The target is a putative lipoprotein from Sporocytophaga.

Target sequence: MACSKPEKKELSISDFETKIKSDMDYYSMVETFGKPSKDIGRGIHIYVYELKDSTKMLVGFTDKVLYAKQINRKEEIVKDLLVGN

Starting minibinder: DNKKEIKKRLEKKLAKIREYIKFLREDAKKNPNSIIFRITFEQLRELLKRIRKEAKENGVYVDLSGYKEDLDKALELAIKYREYLKAKKEKEQQ

Here is the predicted structure of the unmutated complex.
Amino acid sequence: MACSKPEKKELSISDFETKIKSDMDYYSMVETFGKPSKDIGRGIHIYVYELKDSTKMLVGFTDKVLYAKQINRKEEIVKDLLVGN
Amino acid sequence: DNKKEIKKRLEKKLAKIREYIKFLREDAKKNPNSIIFRITFEQLRELLKRIRKEAKENGVYVDLSGYKEDLDKALELAIKYREYLKAKKEKEQQ
């Protein structure tokens, strides 16, 4: 049996709903969810995770998680996880 | 960190914010229906708040004049342009 673990490739909205916190730094986020597929922020960090249902999770940063928003293929927000933080 | 290094770092962050605001204004003309603008305005406002707080906490002056106004103007223009295109499309469908 190989010692390697499968990469966590299939994240669901439930994973983010239960685990995302506004006090996470980048390292903590990567430990929890894996590496984001890309950063679209052009120097201000907006990390993208691909979800099982073909939506995307956008995680915006200062030095810690600022927001986490699920968007569909039309770029409409379907869920906003850290409202009021 | 000494005050000069903190000030230099904060001014670099402000320069990146100004460049990003400029990008948002140009991108709104090309992609007026993108939700990304509204999401990033929230983040930019928080980044400016953090810069102001850090400068105050360390006794460092950074010139934030104009940044809030530029950001607010960019948001206003993006909303107006999006509304204009929506109204135009609805008229063409009647």
């Amino acid at each position: 049996m190989a010692c390697s673990k499968p990469e966590k490739k299939e994240l669901s909205i439930s994973d983010f709903e239960t685990k995302i916190k506004s006090d996470m730094d980048y390292y903590s986020m990567v430990e929890t969810f894996g590496k984001p597929s890309k950063d679209i922020g052009r120097g201000i960090h907006i990390y993208v995770y691909e979800l099982k249902d073909s939506t995307k999770m956008l995680v915006g940063f200062t030095d810690k998680v600022l927001y986490a928003k699920q968007i569909n293929r039309k770029e409409e927000i379907v869920k906003d996880l850290l409202v009021g933080n | 960190d000494n005050k000069k290094e903190i000030k230099k770092r904060l001014e670099k962050k402000l320069a990146k914010i100004r460049e990003y605001i400029k990008f948002l204004r140009e991108d709104a003309k090309k992609n007026p229906n993108s939700i990304i603008f509204r999401i990033t305005f929230e983040q930019l406002r928080e980044l400016l708040k953090r810069i102001r707080k850090e400068a105050k906490e360390n006794g460092v002056y950074v010139d934030l004049s104009g940044y809030k106004e530029d950001l607010d103007k960019a948001l206003e223009l993006a909303i107006k342009y999006r509304e204009y295109l929506k109204a135009k499309k609805e008229k063409e469908q009647q």

All structures here are computed, as is every verdict on whether a change strengthens, weakens or maintains binding; nothing was measured.

The first variant combines Ile39Leu, Tyr67His, Asp70Ala and Ile79Lys in the binder, and predicted binding is improved. Only position 39, on helix 2, lies at the interface; the others are on helix 3. Leucine keeps isoleucine's packing against target Tyr67 and Lys69 but leaves Ile77. Elsewhere, binder Asp27 gains a salt bridge to target Arg42. No single substitution can be credited, and all four pass into the template, the best design so far.

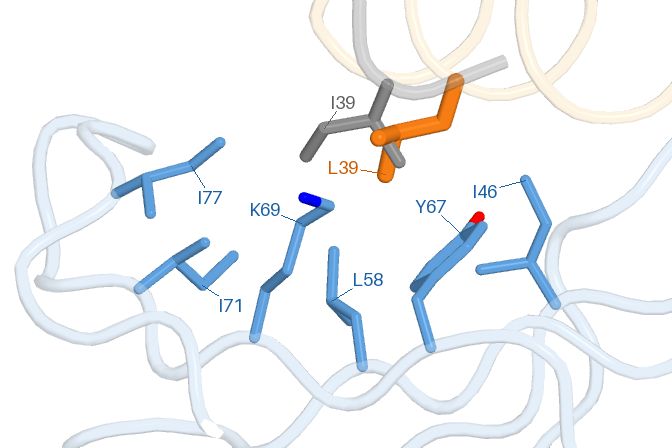
Ile39Leu near target Tyr67, Lys69 and Ile77, with the old side chain in gray, the new one in orange and target residues in blue. Only one of the repeated predictions is pictured each time, with dashes for its possible hydrogen bonds; some don't hold up in repeat predictions, and the text doesn't count them.

Ile36Thr, on helix 2, is predicted to be harmless. Isoleucine packs against target Ile40, whereas the smaller, more polar threonine only grazes Ile40 and Ile46. This hydrophobic contact therefore seems to contribute little. With nothing gained, the template stays as it is.

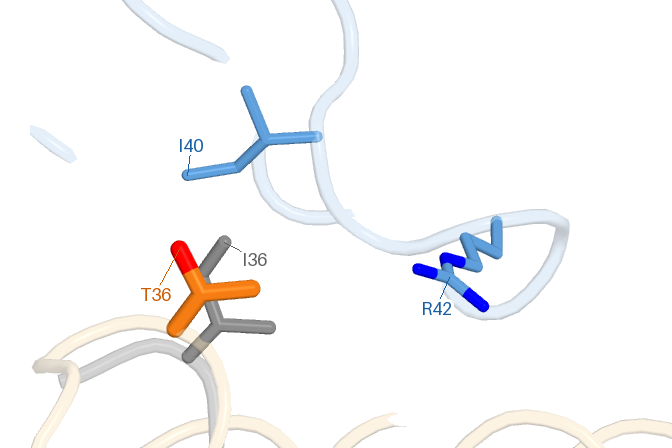
Ile36Thr beside target Ile40 and Arg42.

With Ile35Met, Ile36Thr, Leu39Met and Gln43Met together, predicted binding is reduced. The variant cannot be placed reliably on the target, so its new contacts are unknown. In the template, these helix 2 residues cover much of the site: Ile35 rests on target Glu75 and Ile77, while Gln43 hydrogen-bonds to target Tyr67 and the His45 backbone. Since Ile36Thr was tolerated alone, suspicion falls on the methionines.

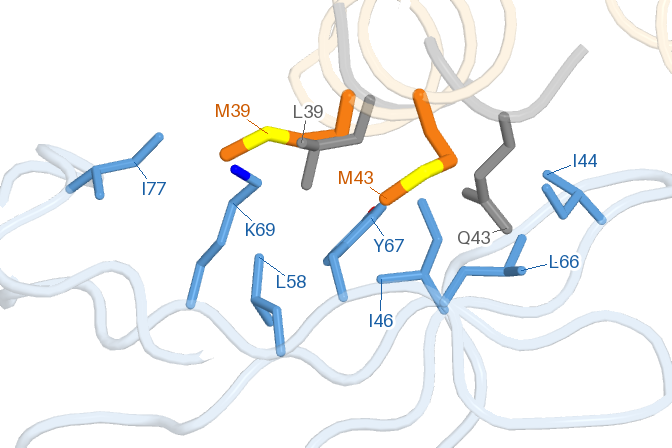
Gln43Met and Leu39Met among target Ile44, Leu58, Leu66, Tyr67 and Lys69.

Gln43Met on its own is predicted to be harmful. Methionine packs broadly, against target Ile44, His45, Ile46, Gly60, Phe61 and Tyr67, but it cannot reproduce the hydrogen bonds of glutamine's amide. A backbone polar group covered by a binder loses access to water and generally needs a replacement partner. That may be why extra nonpolar contact fails to compensate here.

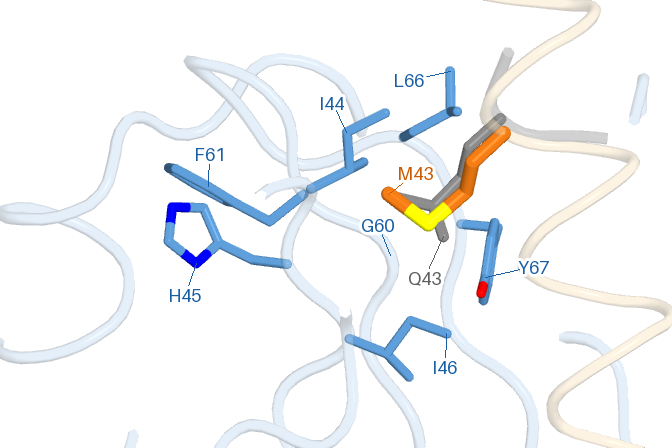
Gln43Met with target Ile44, His45, Phe61 and Tyr67.

Pairing Asp27Asn with Glu46Lys reduces predicted binding. On helix 1, asparagine has the shape of aspartate without its charge, and both the salt bridge and the packing with target Arg42 disappear. On helix 2, Glu46 has no steady partner in this template, and lysine merely brushes target Leu66, Tyr67 and Asn85. The lost charge pair is a plausible cause, though the substitutions are not tested separately.

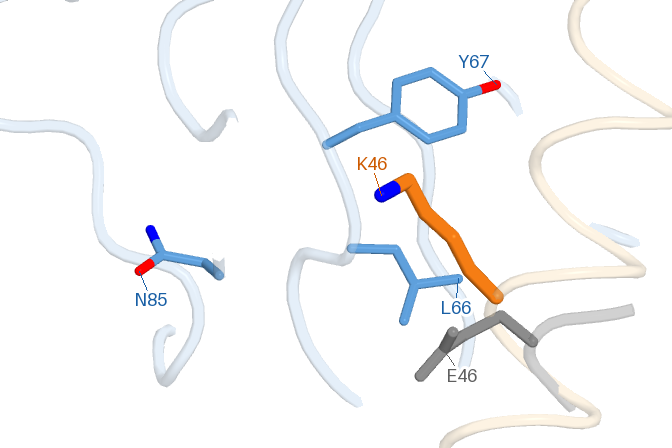
Glu46Lys near target Leu66, Tyr67 and Asn85.

The next variant carries Ile35Leu, Ile36Trp, Gln43Ile and Leu44Trp, and predicted binding is sharply reduced. No dependable model of the complex emerges. Isoleucine cannot make the hydrogen bonds of Gln43, and large tryptophans replace residues that sit by target Ile40 and Ile44. Lost polar pairing and crowding could both contribute.

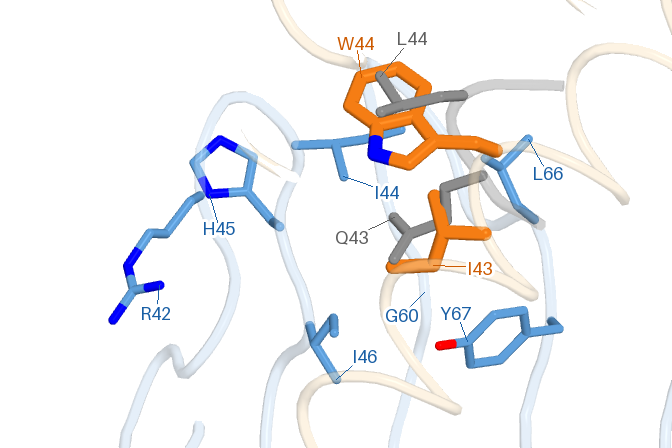
Gln43Ile and Leu44Trp near target Ile44, His45, Leu66 and Tyr67.

Ile35Phe with Leu47Asn is predicted to be very harmful. Again the binder's position is uncertain. These residues lie toward opposite ends of helix 2's binding face, with Ile35 on target Glu75 and Ile77, and Leu47 on target Ile44 and Thr62. The ring may fit poorly at one end, or asparagine may be too polar for the other.

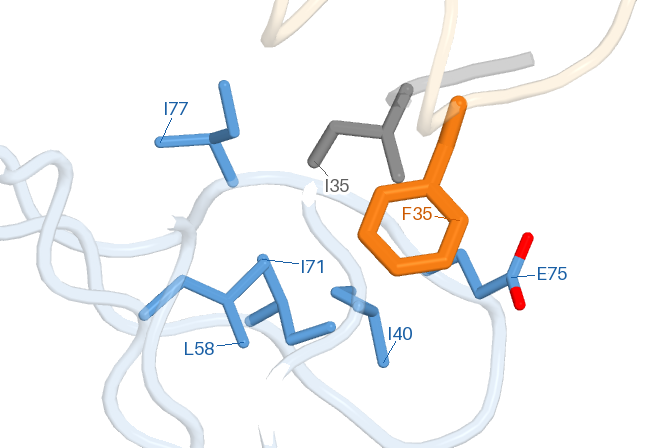
Ile35Phe near target Ile71, Glu75 and Ile77.

Tyr20Ala, on helix 1, greatly improves predicted binding. Tyrosine packs against target Gly43 and hydrogen-bonds to its backbone; alanine keeps only the packing. Around it, however, binder Glu26 gains a salt bridge to target Arg42, Thr40 settles on target Ile44, and Gln43 adds a hydrogen bond to the target's Phe61 backbone. Removing the ring probably lets the helices seat better against this loop, showing that a residue can make contacts and still be in the way. This variant becomes the template.

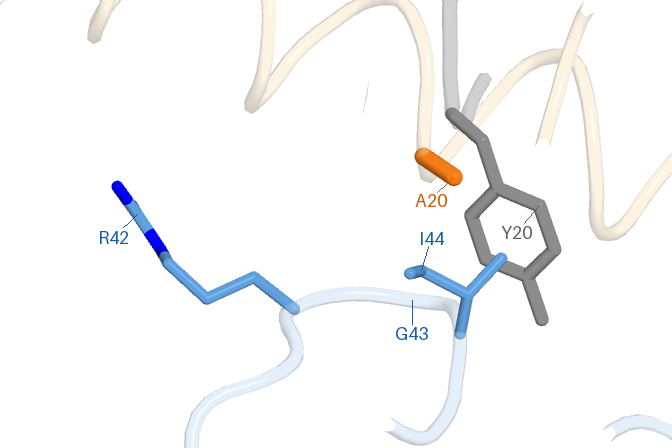
Tyr20Ala against target Arg42, Gly43 and Ile44.

Predicted binding is greatly reduced by the combination of Ala20Leu, Asp27Thr, Ile36Leu and Gln43His. Leu20 still touches target Gly43 and Leu36 skims target Ile40, but Thr27 loses Arg42, and the salt bridge from binder Glu26 goes too. His43 packs in glutamine's place without its hydrogen bonds to the target. Binder Arg50 gains polar contacts with target Thr62 and Asp63, evidently too little to offset the other changes.

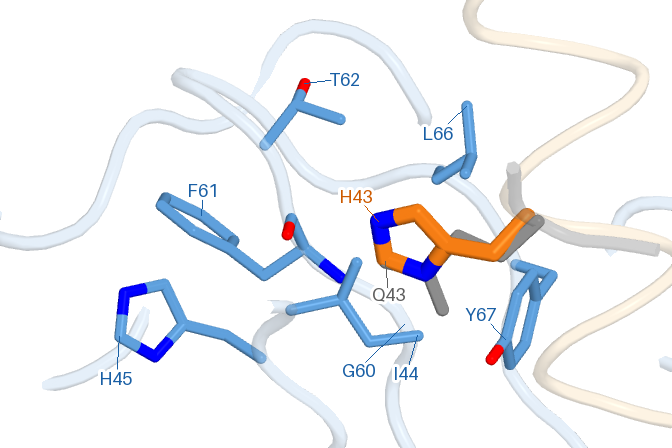
Gln43His among target His45, Phe61, Leu66 and Tyr67.

Lys16Arg, Ala20Tyr, Glu26Leu and Leu47Glu are together predicted to be very harmful. Arg16 loses lysine's faint touch on target Gly43, while Tyr20 regains its backbone hydrogen bond there. Leu26 cannot pair with target Arg42, and Glu47 puts a charge where leucine packed on target Thr62. The blame cannot be divided, but the result agrees with the earlier preference for alanine at position 20.

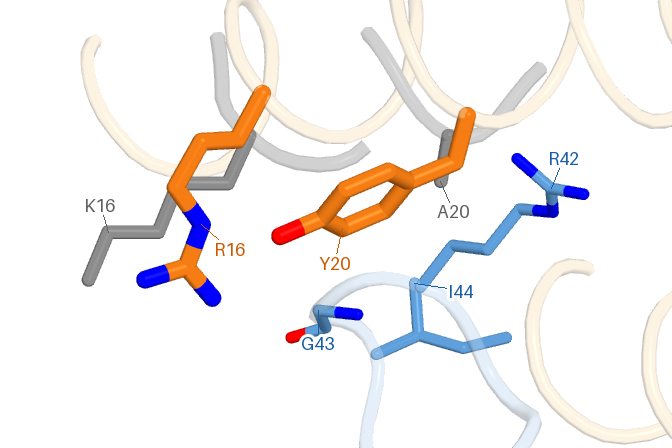
Ala20Tyr and Lys16Arg beside target Arg42, Gly43 and Ile44.

When Leu39Gln is joined by Glu46Ala, predicted binding is markedly reduced. In the current template, Leu39 lies across target Leu58, Tyr67 and Lys69, whereas glutamine keeps only Lys69. Alanine also gives up the packing of Glu46 on target Leu66. Both substitutions uncover nonpolar surface on the target's strands, which likely explains the decline.

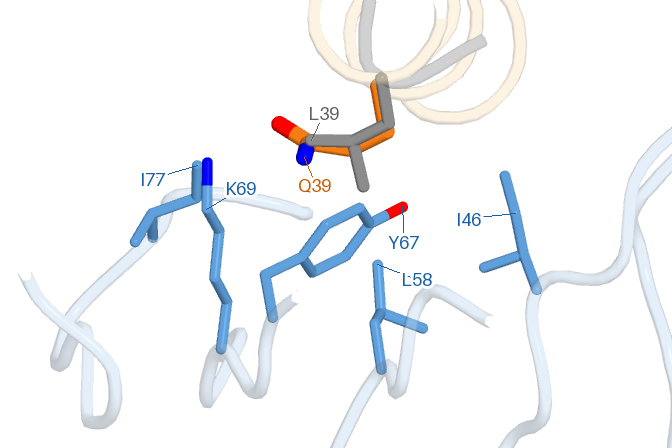
Leu39Gln near target Leu58, Tyr67 and Lys69.

A variant with Glu11Tyr, Arg50Leu, Lys73Glu and Glu90Gly has reduced predicted binding. Only position 50, on helix 2, reaches the target: arginine's light touch on Leu66 gives way to leucine packing on Thr62. Binder Thr40 loses target Ile44 as binder Leu44 gains it. These exchanges do not explain the result, and the distant substitutions may matter, since glycine, for example, tends to destabilize a helix.

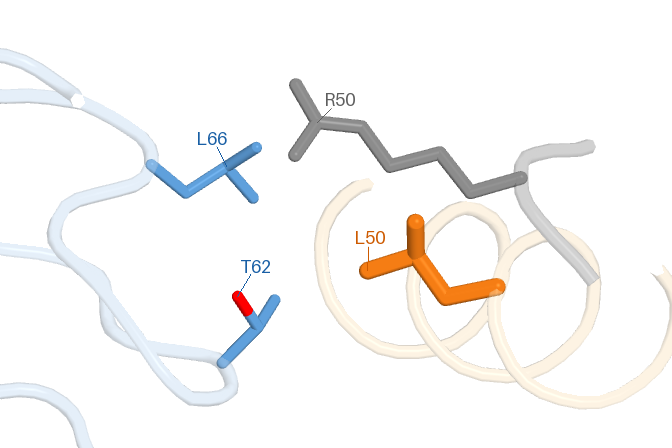
Arg50Leu beside target Thr62 and Leu66.

Phe23Glu, on helix 1, is predicted to be highly harmful. Phenylalanine packs on target Arg42 and Gly43. Glutamate forms a salt bridge with Arg42 but leaves Gly43, and the interface also loses the contacts of binder Ala20, Glu26 and Thr40. The ring appears to help hold this whole region in place, so an attractive new charge pair is a poor trade for it.

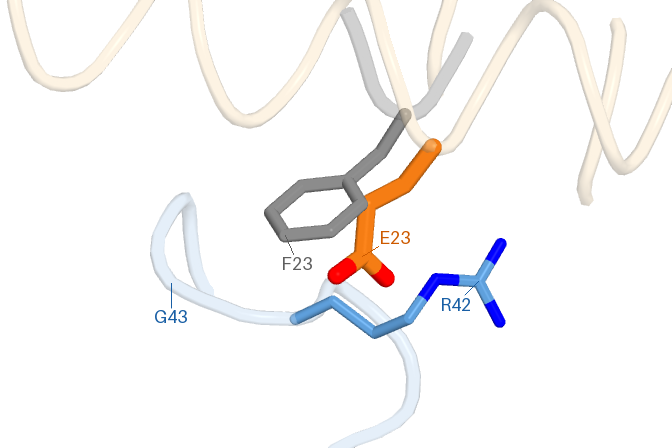
Phe23Glu against target Arg42 and Gly43.

Combining Phe23Met and Leu39Phe strongly reduces predicted binding. Methionine still reaches target Arg42 and Gly43. Phe39 keeps target Leu58 and Lys69 but exchanges Tyr67 for Ile77. So modest a shift in contacts hardly accounts for the size of the loss. Shape may matter at either site, as a flexible chain replaces a flat ring at one and a ring replaces a compact branch at the other.

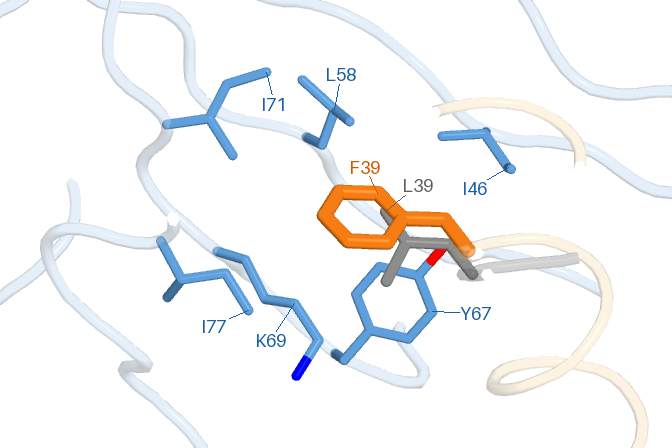
Leu39Phe among target Leu58, Tyr67, Lys69 and Ile77.

Ile36Thr together with Leu47Val is predicted to be helpful. Both contacts become lighter: Thr36 only grazes target Ile40, and Val47 brushes target Thr62 and Leu66 where leucine packed on Thr62. Ile36Thr was neutral in an earlier template, which points tentatively to valine. The contacts offer no clear reason, although a shorter nonpolar side chain might ease the fit. Both substitutions enter the template.

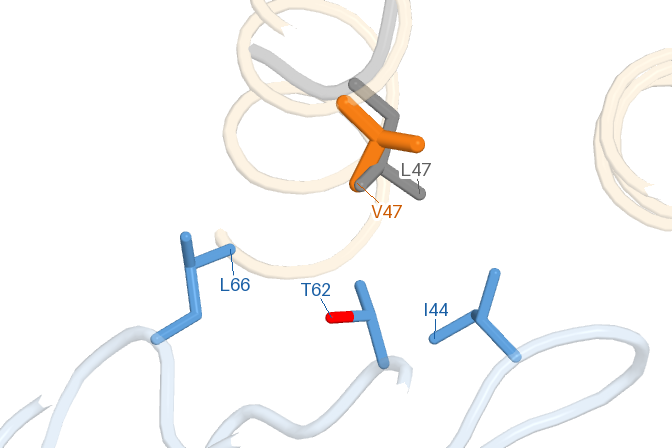
Leu47Val near target Ile44, Thr62 and Leu66.

With Asp1Met, Arg50Leu, Lys68Arg and Lys88Glu, predicted binding is essentially unchanged. Arg50 in this template packs on target Leu66 and hydrogen-bonds to the Asn85 backbone, while leucine retains only a slight touch on Leu66. The other positions are away from the target. Arginine's contacts thus appear dispensable, unless the other substitutions compensate. The template is retained.

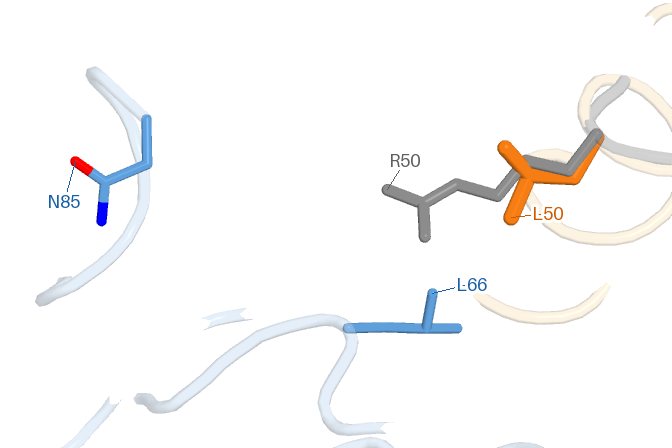
Arg50Leu near target Leu66 and Asn85.

Leu44Phe, on helix 2, is predicted to be severely harmful. Both side chains pack on target Ile44, so the contacts alone do not reveal why. The larger, rigid ring may crowd the binder's own helices or disturb their fit to the target loop, which would be consistent with the earlier tryptophan-containing variant.

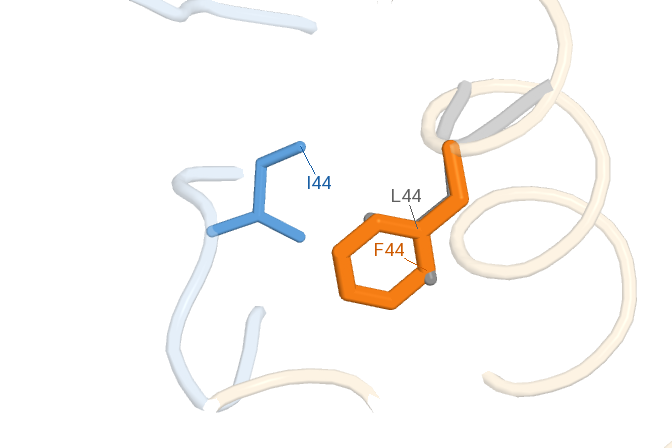
Leu44Phe against target Ile44.

For Phe23Ile with Asp72Lys, predicted binding is reduced. Isoleucine keeps target Arg42 but no longer covers Gly43, and binder Glu26 loses its salt bridge to Arg42. Position 72, on helix 3, has no steady target contact. The missing ring is the likelier cause, since glutamate at position 23 loses these same contacts.

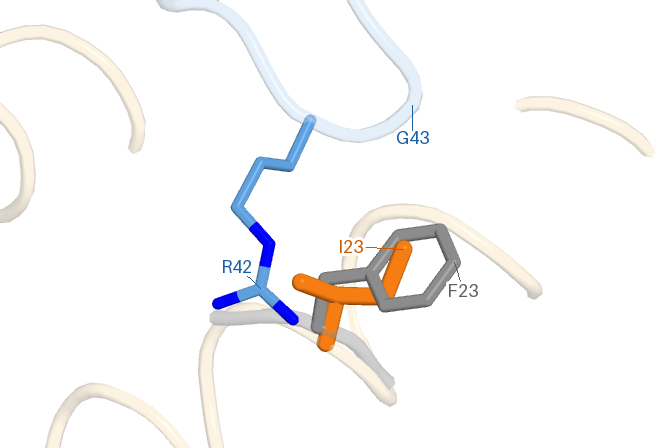
Phe23Ile beside target Arg42 and Gly43.

The best design overall is the template that gained Ile36Thr and Leu47Val, and it also carries Tyr20Ala, Ile39Leu, Tyr67His, Asp70Ala and Ile79Lys. Its predicted binding is greatly improved over the start, and its interface is modelled with confidence.

Final sequence: DNKKEIKKRLEKKLAKIREAIKFLREDAKKNPNSITFRLTFEQLREVLKRIRKEAKENGVYVDLSGHKEALDKALELAKKYREYLKAKKEKEQQ

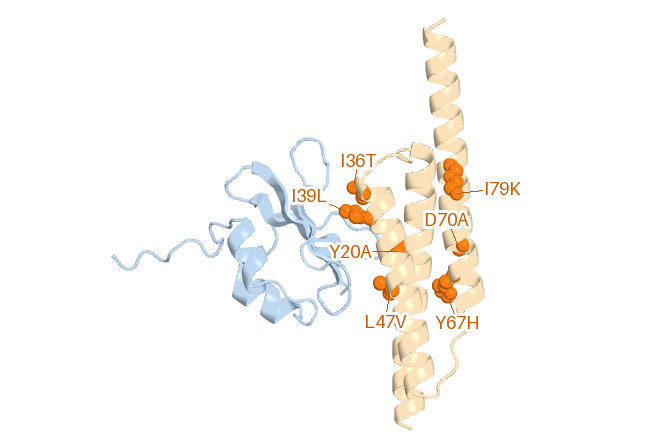
The final complex, with the target in pale blue, the binder in pale orange and side chains that differ from the start as orange spheres.

Against this target, the predictions favor a binder that fits closely around the loop from Arg42 to Ile44 and covers the neighboring strands. On helix 1, that means a small alanine at position 20 and a phenylalanine at 23 lying on target Arg42 and Gly43. Acidic residues at 26 and 27 pair with Arg42, though their individual value is not isolated. Binder Lys13 adds a modelled salt bridge to target Asp63.

On helix 2, the predictions favor glutamine at 43, whose amide can hydrogen-bond to target Tyr67 and the backbone of His45 and Phe61. Medium-sized aliphatic residues flank it: Leu44 joins Thr40 on target Ile44 and, on evidence from combined substitutions, Leu39 suits target Leu58, Tyr67 and Lys69, Ile35 suits Glu75 and Ile77, and valine suits position 47. Glu46 helps cover target Leu66, while positions 36 and 50 appear more forgiving.

The changes to avoid, by these predictions, are bulk at 20 or 44, loss of the ring at 23 or the amide at 43, and probably polar residues at 39 or 47. A new contact is worth having only if the surrounding interface still fits.